What Makes an Antibody Bind Better to Methionine--tRNA Ligase? Questions and Predictions

The target is methionine--tRNA ligase, and the sequence used may be only one domain of it: MTTKKPLSWAEFERVEMRVGTVVSAEPFPEARNPSYRLLFDFGELGQRKTSAQITDKYSPEELVGRQVVAVVNFPPKQIANMMSECLVLGGIEGKIITLLRPDGVVKNGTRVG
The starting antibody, given as its heavy and light variable domains, with each chain numbered sequentially: VH: EVQLQQSGAELVKPGASVKLSCTASGFSSTYYISHWVKQRPEQGLEWIGRIDLLNGETKYDPKFQGKATITADTSSNSAYLQLSSLTSEDTAVYYCSRGATATTLQYWGQGTLVTVSA VL: DIQMTQSPSSLSASLGGKVTITCKASQDIQKFLAWYQHKPGKGPRLLIHYTSKLHPGIPSRFSGSGSGRDYSFSISNLEPEDIATYYCLQGFDGATFGGGTKLEIK

Modelled complex:
Amino acid sequence: MTTKKPLSWAEFERVEMRVGTVVSAEPFPEARNPSYRLLFDFGELGQRKTSAQITDKYSPEELVGRQVVAVVNFPPKQIANMMSECLVLGGIEGKIITLLRPDGVVKNGTRVG
Amino acid sequence: EVQLQQSGAELVKPGASVKLSCTASGFSSTYYISHWVKQRPEQGLEWIGRIDLLNGETKYDPKFQGKATITADTSSNSAYLQLSSLTSEDTAVYYCSRGATATTLQYWGQGTLVTVSA
Amino acid sequence: DIQMTQSPSSLSASLGGKVTITCKASQDIQKFLAWYQHKPGKGPRLLIHYTSKLHPGIPSRFSGSGSGRDYSFSISNLEPEDIATYYCLQGFDGATFGGGTKLEIK
């Protein structure tokens, strides 16, 4: 067993997680691995793009309108021909990723802690 | 292909109860919300409530609290609507619907006519 | 609970024309609004969700817009198959249908 160094409360608080809604999902063939290009609505925080390797479990049509949990305070990062602006969170089981969601409908942009 | 098959028409007496069924096929586990909707002939659509098939939680429109009970049986891929203390106001077509989000009703069954008559 | 006021209750329009239907919510619904088409003898059909996103297979002559409490839906280049009743639905807190709009094409 290997564990990371202990986490301080201040370090945890630096990770800004918000609820957003998928507004579009489409294949991202420019990416090295099978991926979708996603656009999220975070309400007052605006819209953000990312890519995610979630093609094993999800089709684009079932993603639109779904709420997700994402980290929103990473610096933008170039992924192939797209600027990634957040990190969507999921349970990772090998190459299969299952998205995290709020238990009920909440306002877009709601903080996650 | 996805399909929602509803139980057949019901003719019931006032004061009785009825239980309608909706059996799903072809849906992935990501379509985890089952809804019920009422339509009387001269009125529009009314949302009754929903059940989350992953955790069993229900939510109802306040007008149907105490009238409707929504349940599900994951082993038979079925959702149910029970209506109690039937009156003539309950005469309607009842639709089931399935969605991958709590916010939209993406696929619909064919409807079940319930007629409440003395 | 959230109430939805849909107008008009009925419309009559010509083939090839354009119609617009509106829904007003009693409170901000955060763009969780969908539009449905309903024809007699069939289950309703999802057209648009999350205000403006076409459901797969729906023609682009259907469109939606809005935010906050105020939402609209339009059909352009009307075809005979568009004869139906149309409903908005809010999905932010439970769900609530608008009263519906019956479309006839003359």
């Amino acid at each position: 067993m290997t564990t990371k160094k202990p986490l301080s409360w201040a370090e945890f608080e630096r990770v800004e997680m918000r609820v957003g809604t998928v507004v579009s999902a489409e294949p991202f063939p420019e990416a090295r691995n099978p991926s979708y290009r996603l656009l999220f609505d975070f309400g007052e925080l605006g819209q953000r793009k990312t890519s995610a390797q979630i093609t094993d479990k999800y089709s684009p049509e079932e993603l639109v309108g779904r709420q997700v949990v994402a980290v929103v305070n990473f610096p933008p990062k170039q992924i192939a021909n797209m600027m990634s602006e957040c990190l969507v969170l999921g349970g990772i089981e090998g190459k299969i990723i299952t998205l995290l969601r709020p238990d009920g409908v909440v306002k877009n942009g709601t903080r996650v802690g | 292909e996805v399909q929602l098959q509803q139980s057949g028409a019901e003719l019931v007496k006032p004061g009785a109860s009825v239980k309608l069924s909706c059996t799903a096929s072809g849906f992935s586990s990501t379509y985890y919300i089952s809804h019920w909707v009422k339509q009387r002939p001269e009125q529009g659509l009314e949302w009754i409530g929903r059940i989350d098939l992953l955790n069993g939680e229900t939510k109802y429109d306040p007008k149907f609290q105490g009238k409707a009970t929504i349940t599900a049986d994951t082993s038979s891929n079925s959702a149910y609507l029970q209506l109690s203390s039937l009156t003539s106001e309950d005469t309607a077509v009842y639709y089931c619907s399935r969605g991958a989000t709590a916010t939209t009703l993406q696929y619909w069954g064919q409807g079940t006519l319930v007629t409440v008559s003395a | 609970d959230i109430q939805m006021t849909q107008s008009p209750s009925s419309l009559s329009a010509s083939l090839g024309g354009k119609v617009t239907i509106t829904c007003k919510a009693s409170q901000d619904i955060q763009k969780f609004l969908a539009w449905y088409q309903h024809k007699p003898g069939k289950g309703p059909r999802l057209l648009i969700h999350y205000t403006s996103k076409l459901h797969p297979g729906i023609p682009s002559r259907f469109s939606g817009s809005g935010s906050g409490r105020d939402y609209s839906f339009s059909i352009s280049n009307l075809e005979p198959e568009d004869i139906a009743t149309y409903y908005c639905l809010q999905g932010f807190d439970g769900a609530t249908f608008g009263g519906g709009t019956k479309l006839e094409i003359k």
Every structure and every outcome here is computed by a structure prediction model, and nobody has measured any binding.

What happens when the first candidate combines heavy L54F in CDR-H2, heavy Y107W in CDR-H3 and light Y50P in CDR-L2?

Prediction: the trio is predicted to diminish binding by a large margin, so the starting antibody remains the incumbent. Light Tyr50 lies against the target's Thr21, Val23 and Asp41, and hydrogen-bonds to Asp41 and Asn108. Heavy Leu54 and Tyr107 make only slight contact, with Arg101 and Glu61. The model finds no reliable placement for the new side chains, so their contacts cannot be read. Proline has neither tyrosine's ring nor its hydroxyl, which may matter, but the trio does not separate the three effects.

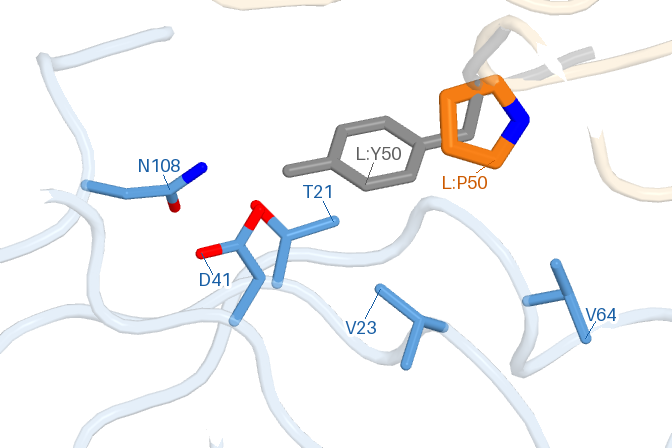
Light Y50P laid onto the earlier design's pose, with the old side chain gray, the new one orange and target residues Thr21, Val23, Asp41, Val64 and Asn108 blue. Dashes in these pictures mark polar contacts in a single prediction; the description keeps to bonds found in a majority of the models.

Can the incumbent take heavy Y32M in CDR-H1, heavy E57Y in CDR-H2 and light F32M in CDR-L1 together?

Prediction: binding is predicted to fall far below the incumbent's, and the incumbent stays. Heavy Tyr32 packs against the target's Arg101, while heavy Glu57 sits near Asp103, a residue of the same negative charge. Light Phe32 fills a patch made by Thr21, Gln67 and Val105. None of the replacements is placed with confidence. Both methionines give up an aromatic ring, a possible reason for the drop, though the blame cannot be divided among the mutations.

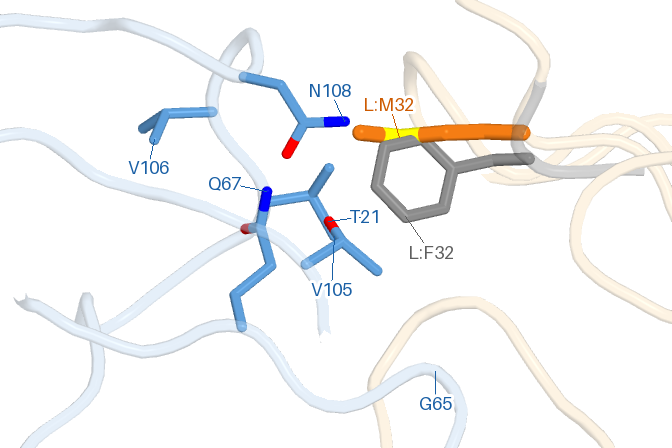
Light F32M beside target residues Thr21, Gly65, Gln67, Val105, Val106 and Asn108.

What does light F32L do when it is the only mutation?

Prediction: this single mutation is predicted to diminish binding greatly, and the incumbent is kept. Phe32 of the light chain packs on the target's Thr21, Gln67 and Val105, whereas the model gives Leu32 no dependable position. Because nothing else changes, the loss belongs to this position. Leucine is greasy but not aromatic, so the likely inference is that the flat ring matters here, not just a hydrophobic side chain.

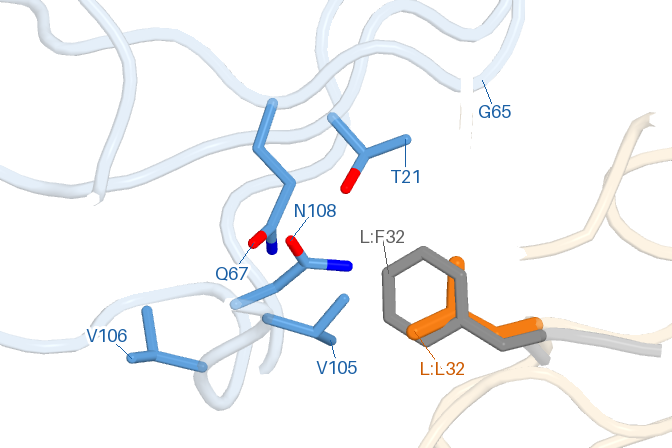
Light F32L beside target residues Thr21, Gly65, Gln67, Val105, Val106 and Asn108.

How does the incumbent respond to light F32Y in CDR-L1, light P56V in CDR-L2 and light G91M in CDR-L3?

Prediction: a large drop in binding is predicted, and the incumbent is unchanged. Light Phe32 has the contacts already described, light Pro56 rests on the target's Glu61, and light Gly91 only grazes Val105. The new side chains have no trustworthy placement. Tyrosine keeps the ring at position 32 but adds a polar hydroxyl, and methionine is far bulkier than glycine. Either could disturb the fit, and this candidate cannot say which does.

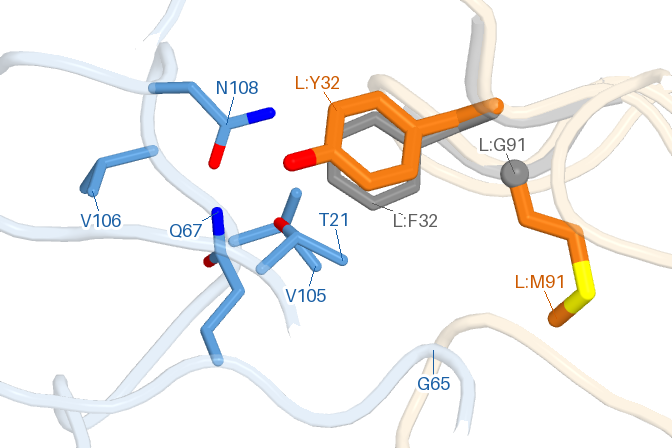
Light F32Y and light G91M laid onto the earlier design's pose, beside target residues Thr21, Gly65, Gln67, Val105, Val106 and Asn108.

What if three heavy-chain residues change at once: Y32H in CDR-H1, with L54F and N55R in CDR-H2?

Prediction: the candidate is predicted to bind far more weakly than the incumbent, which therefore stays. Heavy Tyr32 packs on the target's Arg101, Leu54 touches that same arginine lightly, and Asn55 hydrogen-bonds to Asp103. After the mutations, no confident arrangement replaces these contacts. Arginine is much larger than asparagine and may not fit in its place, but the three changes remain entangled.

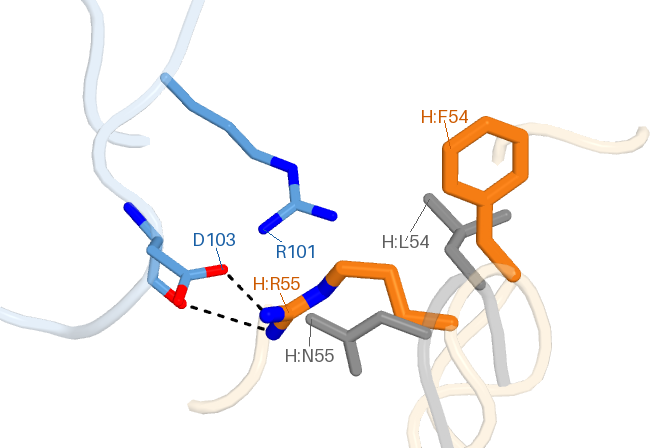
Heavy N55R and heavy L54F beside target residues Arg101 and Asp103.

Does heavy Y107W in CDR-H3 matter when it is made alone?

Prediction: it is predicted to leave binding about the same, and the incumbent is retained. Heavy Tyr107 makes only a faint contact with the target's Glu61, and Trp107 makes no lasting one. With so little contact to lose, a neutral result is reasonable. It also suggests that this mutation is not, by itself, what sinks the earlier trio containing it.

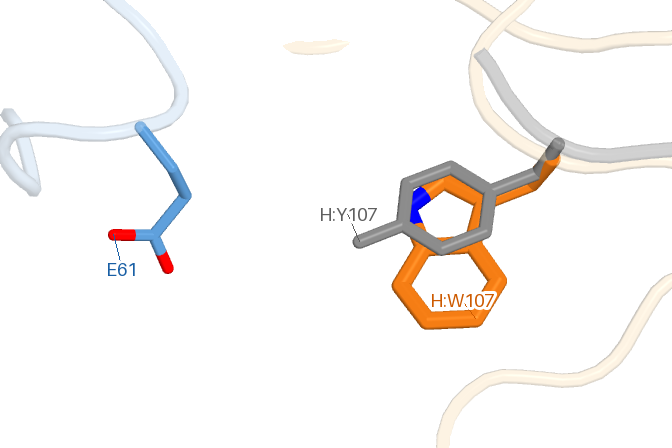
Heavy Y107W beside target residue Glu61.

What follows from heavy A102Y in CDR-H3, light H49N in the framework and light K53R in CDR-L2?

Prediction: together they are predicted to boost binding plainly, and this candidate becomes the new incumbent. Heavy Ala102 scarcely reaches Val105 of the target, while Tyr102 packs on Gly104 and Val105 and hydrogen-bonds to Arg101. Light Asn49 keeps the contact that His49 has with Val64 and adds a side-chain hydrogen bond to that residue's backbone. Light Arg53 still packs on Val23 and Val64, and its side chain now bonds to the backbone of Val23. A hydrogen bond from heavy Ser28 to Glu62 disappears. The added contacts probably outweigh that loss, but the gain is shared by all three mutations.

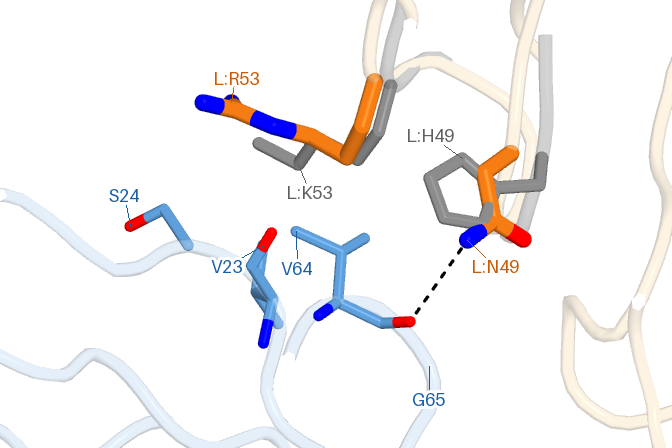
Light K53R and light H49N beside target residues Val23, Ser24, Val64 and Gly65.

Can CDR-L2 of the light chain accept Y50T, R53F and P56R at the same time?

Prediction: binding is predicted to drop sharply, leaving the incumbent in place. Light Tyr50 packs on the target's Thr21, Val23 and Asp41 and bonds to Asp41 and Asn108. Light Arg53 bonds to the backbone of Val23, and Pro56 touches Glu61. The model is unsure where all three replacements go. Threonine is small and has no ring, while phenylalanine cannot offer arginine's side-chain hydrogen bond. These losses may contribute, in proportions that stay unknown.

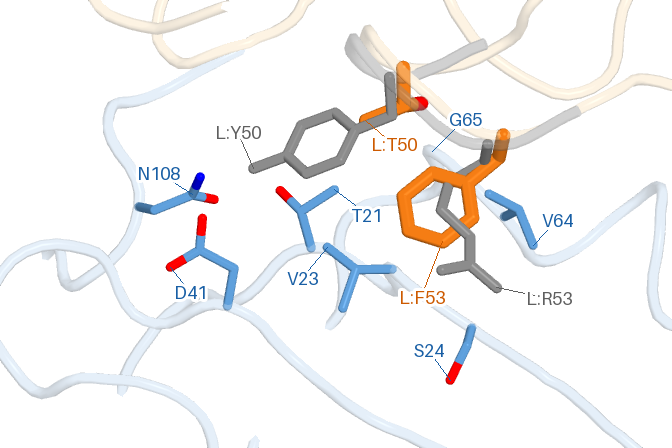
Light Y50T and light R53F beside target residues Thr21, Val23, Ser24, Asp41, Val64, Gly65 and Asn108.

What becomes of the incumbent with heavy S28N in CDR-H1, heavy L54F in CDR-H2 and light G91V in CDR-L3?

Prediction: the combination is predicted to diminish binding by a wide margin, and the incumbent holds. The original residues touch the target only lightly: heavy Ser28 at Glu62, heavy Leu54 at Arg101 and light Gly91 at Val105. The new ones have no confident positions. Such small contacts do not explain so large a loss, and the candidate does not reveal which mutation is responsible.

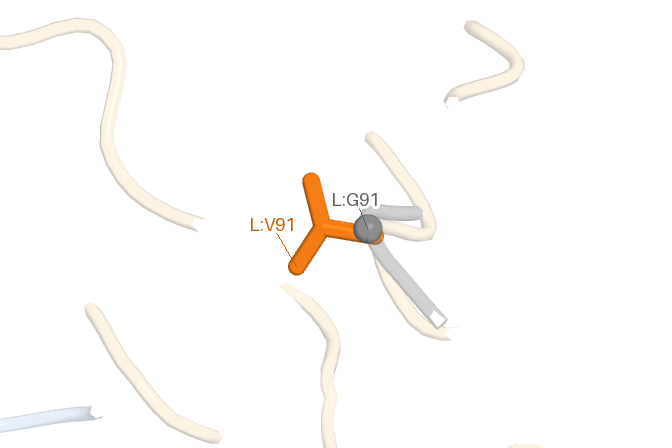
Light G91V, with no target residue close enough to be drawn.

What does the small change heavy A100S, in CDR-H3, do on its own?

Prediction: binding is predicted to stay roughly level, so the incumbent is not replaced. Heavy Ala100 packs on the target's Glu62, and its own backbone hydrogen-bonds to Arg66. Ser100 keeps both contacts and adds a side-chain hydrogen bond to the backbone of Glu62. The extra bond brings no predicted benefit, and the contacts do not show why.

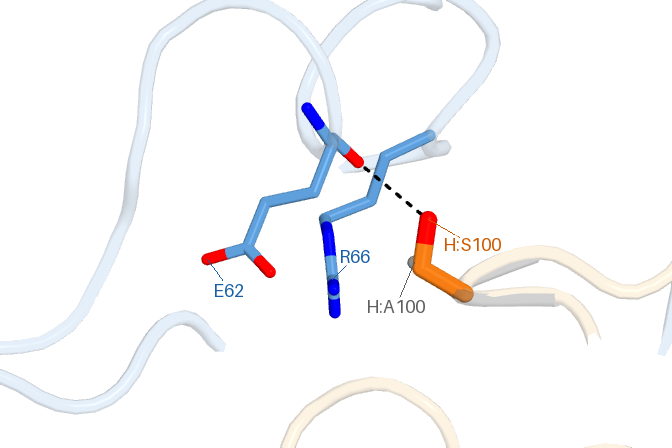
Heavy A100S beside target residues Glu62 and Arg66.

What if light N49H and light R53K restore two starting residues while light G91I alters CDR-L3?

Prediction: a large loss of binding is predicted, and the incumbent survives. Light Asn49 and Arg53 make side-chain hydrogen bonds to the backbones of Val64 and Val23 on the target, and light Gly91 lies at the edge of Val105. No replacement is placed reliably. His49 and Lys53 are both present in the starting antibody, whose pose is confident, so the bulk of Ile91 is a reasonable suspect, though not an isolated one.

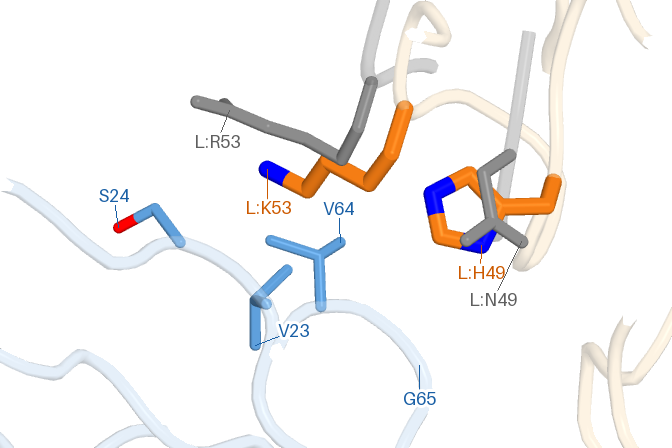
Light R53K and light N49H beside target residues Val23, Ser24, Val64 and Gly65.

Is light P56K, a single mutation in CDR-L2, a help or a hindrance?

Prediction: it is predicted to boost binding plainly, and the lysine is carried forward in a new incumbent. Both Pro56 and Lys56 pack on the target's Glu61, so the listed contact does not change. Lysine's positive charge next to a negative glutamate is a likely reason for the gain, although the model shows no distinct salt bridge between them.

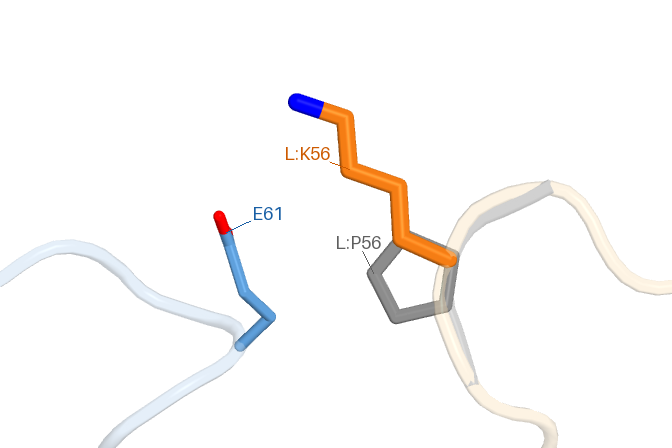
Light P56K beside target residue Glu61.

How does the incumbent fare with heavy S28K in CDR-H1, heavy E57Y in CDR-H2 and heavy T104M in CDR-H3?

Prediction: the three are predicted to improve binding plainly, and they define the next incumbent. Heavy Ser28 barely meets the target's Glu62, while Lys28 forms a salt bridge with it and a side-chain hydrogen bond to the backbone of Lys57. Tyr57 replaces a glutamate crowded by the like charge of Asp103 and packs on that aspartate. Met104 gains contact with Glu62 where Thr104 has no steady contact. Hydrogen bonds from heavy Tyr32 and Tyr102 to Arg101, and from the backbone of Ala100 to Arg66, are lost. Better-matched charges may explain the gain, but no single mutation can claim it.

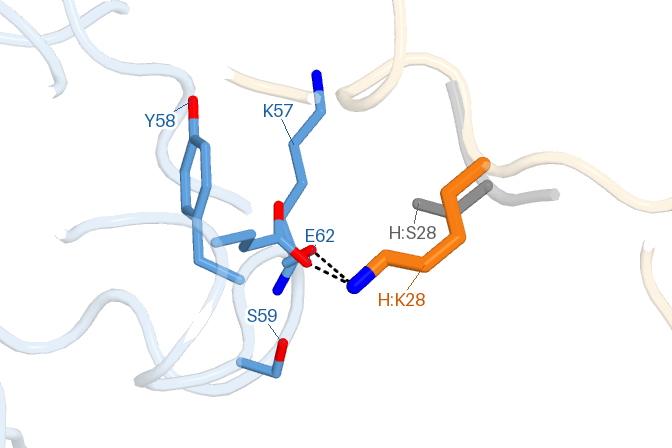
Heavy S28K beside target residues Lys57, Tyr58, Ser59 and Glu62.

What is the effect of heavy K28T in CDR-H1, heavy A100T in CDR-H3 and light K56P in CDR-L2?

Prediction: the candidate is predicted to be much the weaker binder, and the incumbent remains. Heavy Lys28 pairs with the target's Glu62, heavy Ala100 packs on that residue, and light Lys56 lies on Glu61. The replacements lack confident positions. Two positive charges facing glutamates vanish together, a plausible cause, but the added bulk of Thr100 could also contribute.

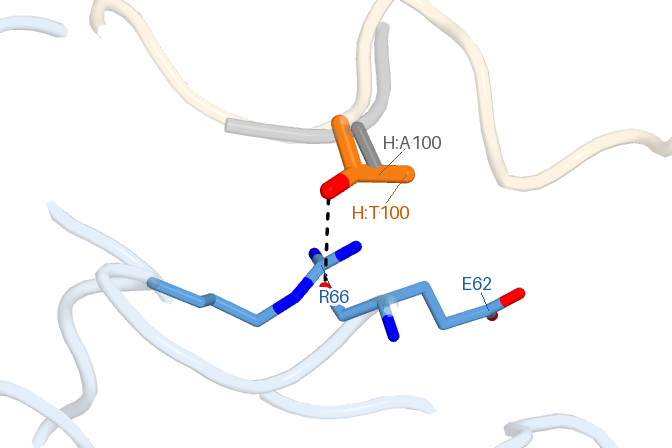
Heavy A100T beside target residues Glu62 and Arg66.

What do heavy Y32P in CDR-H1, light N49D in the framework and light Y50D in CDR-L2 do as a set?

Prediction: binding is predicted to decline severely, so the incumbent is left as it is. Heavy Tyr32 packs on the target's Arg101 and light Asn49 bonds to the backbone of Val64. Light Tyr50 now packs on Gly65 as well as on Thr21, Val23 and Asp41, with its bonds to Asp41 and Asn108 intact. No new side chain settles reliably. Asp50 would bring a negative charge towards the target's own Asp41, a likely but unisolated problem.

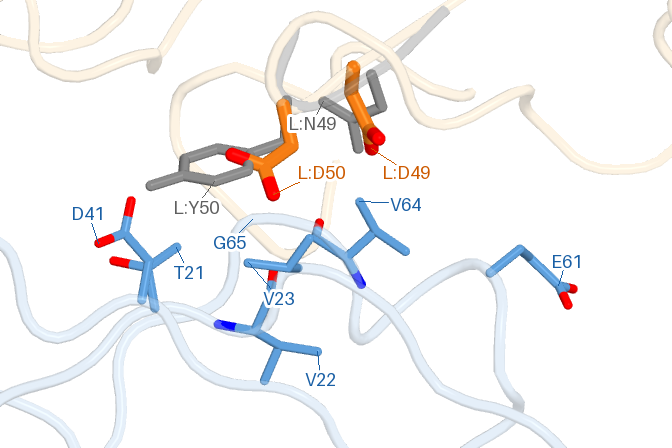
Light Y50D and light N49D laid onto the earlier design's pose, beside target residues Thr21, Val22, Val23, Asp41, Glu61, Val64 and Gly65.

Can heavy A100I and heavy Y102T, both in CDR-H3, work alongside light Y50I in CDR-L2?

Prediction: this set is predicted to diminish binding heavily, and the incumbent stands. Heavy Ala100 packs on the target's Glu62, heavy Tyr102 on Val105, and light Tyr50 keeps its broad set of contacts. The replacements cannot be placed with confidence. Isoleucine at light position 50 is hydrophobic but cannot form tyrosine's side-chain hydrogen bonds, which may be part of the cost.

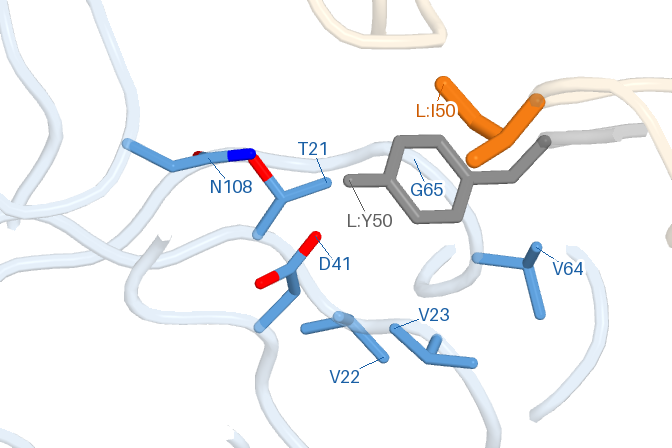
Light Y50I beside target residues Thr21, Val22, Val23, Asp41, Val64, Gly65 and Asn108.

What happens with heavy Y31S and heavy Y32D in CDR-H1, joined by light Y50H in CDR-L2?

Prediction: a large fall in binding is predicted, and the incumbent is kept. Heavy Ser31 only skims the target's Glu62, where Tyr31 packs, and Asp32 has no steady contact in place of Tyr32's packing on Arg101. Light His50 still touches Thr21 and Gly65 but loses Val23, Asp41 and Asn108. Some contacts from heavy Lys28 and light Asn49 and Arg53 go too, while heavy Tyr102 gains a hydrogen bond to the backbone of Asp103. Losing three tyrosines probably removes too much contact surface, with the shares unresolved.

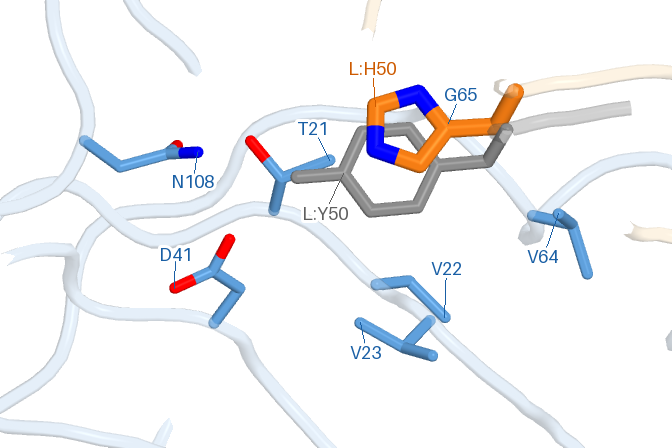
Light Y50H beside target residues Thr21, Val22, Val23, Asp41, Val64, Gly65 and Asn108.

The overall best is the incumbent that carries heavy S28K, E57Y, A102Y and T104M with light H49N, K53R and P56K, and it is predicted to bind far better than the starting antibody: VH: EVQLQQSGAELVKPGASVKLSCTASGFKSTYYISHWVKQRPEQGLEWIGRIDLLNGYTKYDPKFQGKATITADTSSNSAYLQLSSLTSEDTAVYYCSRGATYTMLQYWGQGTLVTVSA VL: DIQMTQSPSSLSASLGGKVTITCKASQDIQKFLAWYQHKPGKGPRLLINYTSRLHKGIPSRFSGSGSGRDYSFSISNLEPEDIATYYCLQGFDGATFGGGTKLEIK

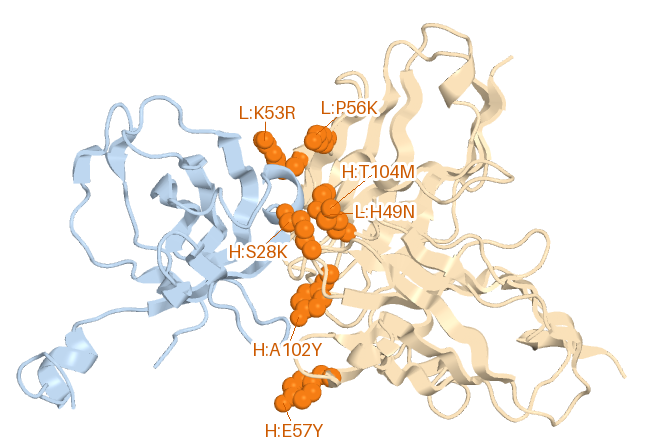
The whole final complex, with the target pale blue, the binder pale orange and the side chains that differ from the start shown as orange spheres.

What, then, does this target want from a binder? The predictions favor an aromatic phenylalanine at light position 32, against Thr21, Gln67 and Val105; leucine alone is costly there. They also favor tyrosine at light position 50, which combines a ring with hydrogen bonds to Asp41 and Asn108. All five replacements tried there accompany large losses, though never alone. Heavy Tyr32, beside Arg101, shows the same pattern with the same doubt.

Near the target's Glu61 and Glu62, positive side chains look favorable. Light Lys56 has the clearest support because it is tested alone, while heavy Lys28 gains its support within a group. Next to Asp103, heavy Tyr57 seems preferable to a glutamate of like charge, yet it appears in both a losing and a winning set. Asparagine at light 49, arginine at light 53 and tyrosine at heavy 102 are favored as a group for their added contacts. Heavy Asp52, in a salt bridge with Arg101, is never varied, so its importance is only inferred.

The predictions advise caution over bulk at light Gly91 and phenylalanine at heavy 54, since every set containing either does badly, though neither is tested alone. Serine at heavy 100 and tryptophan at heavy 107 appear neutral, so effort is better spent elsewhere.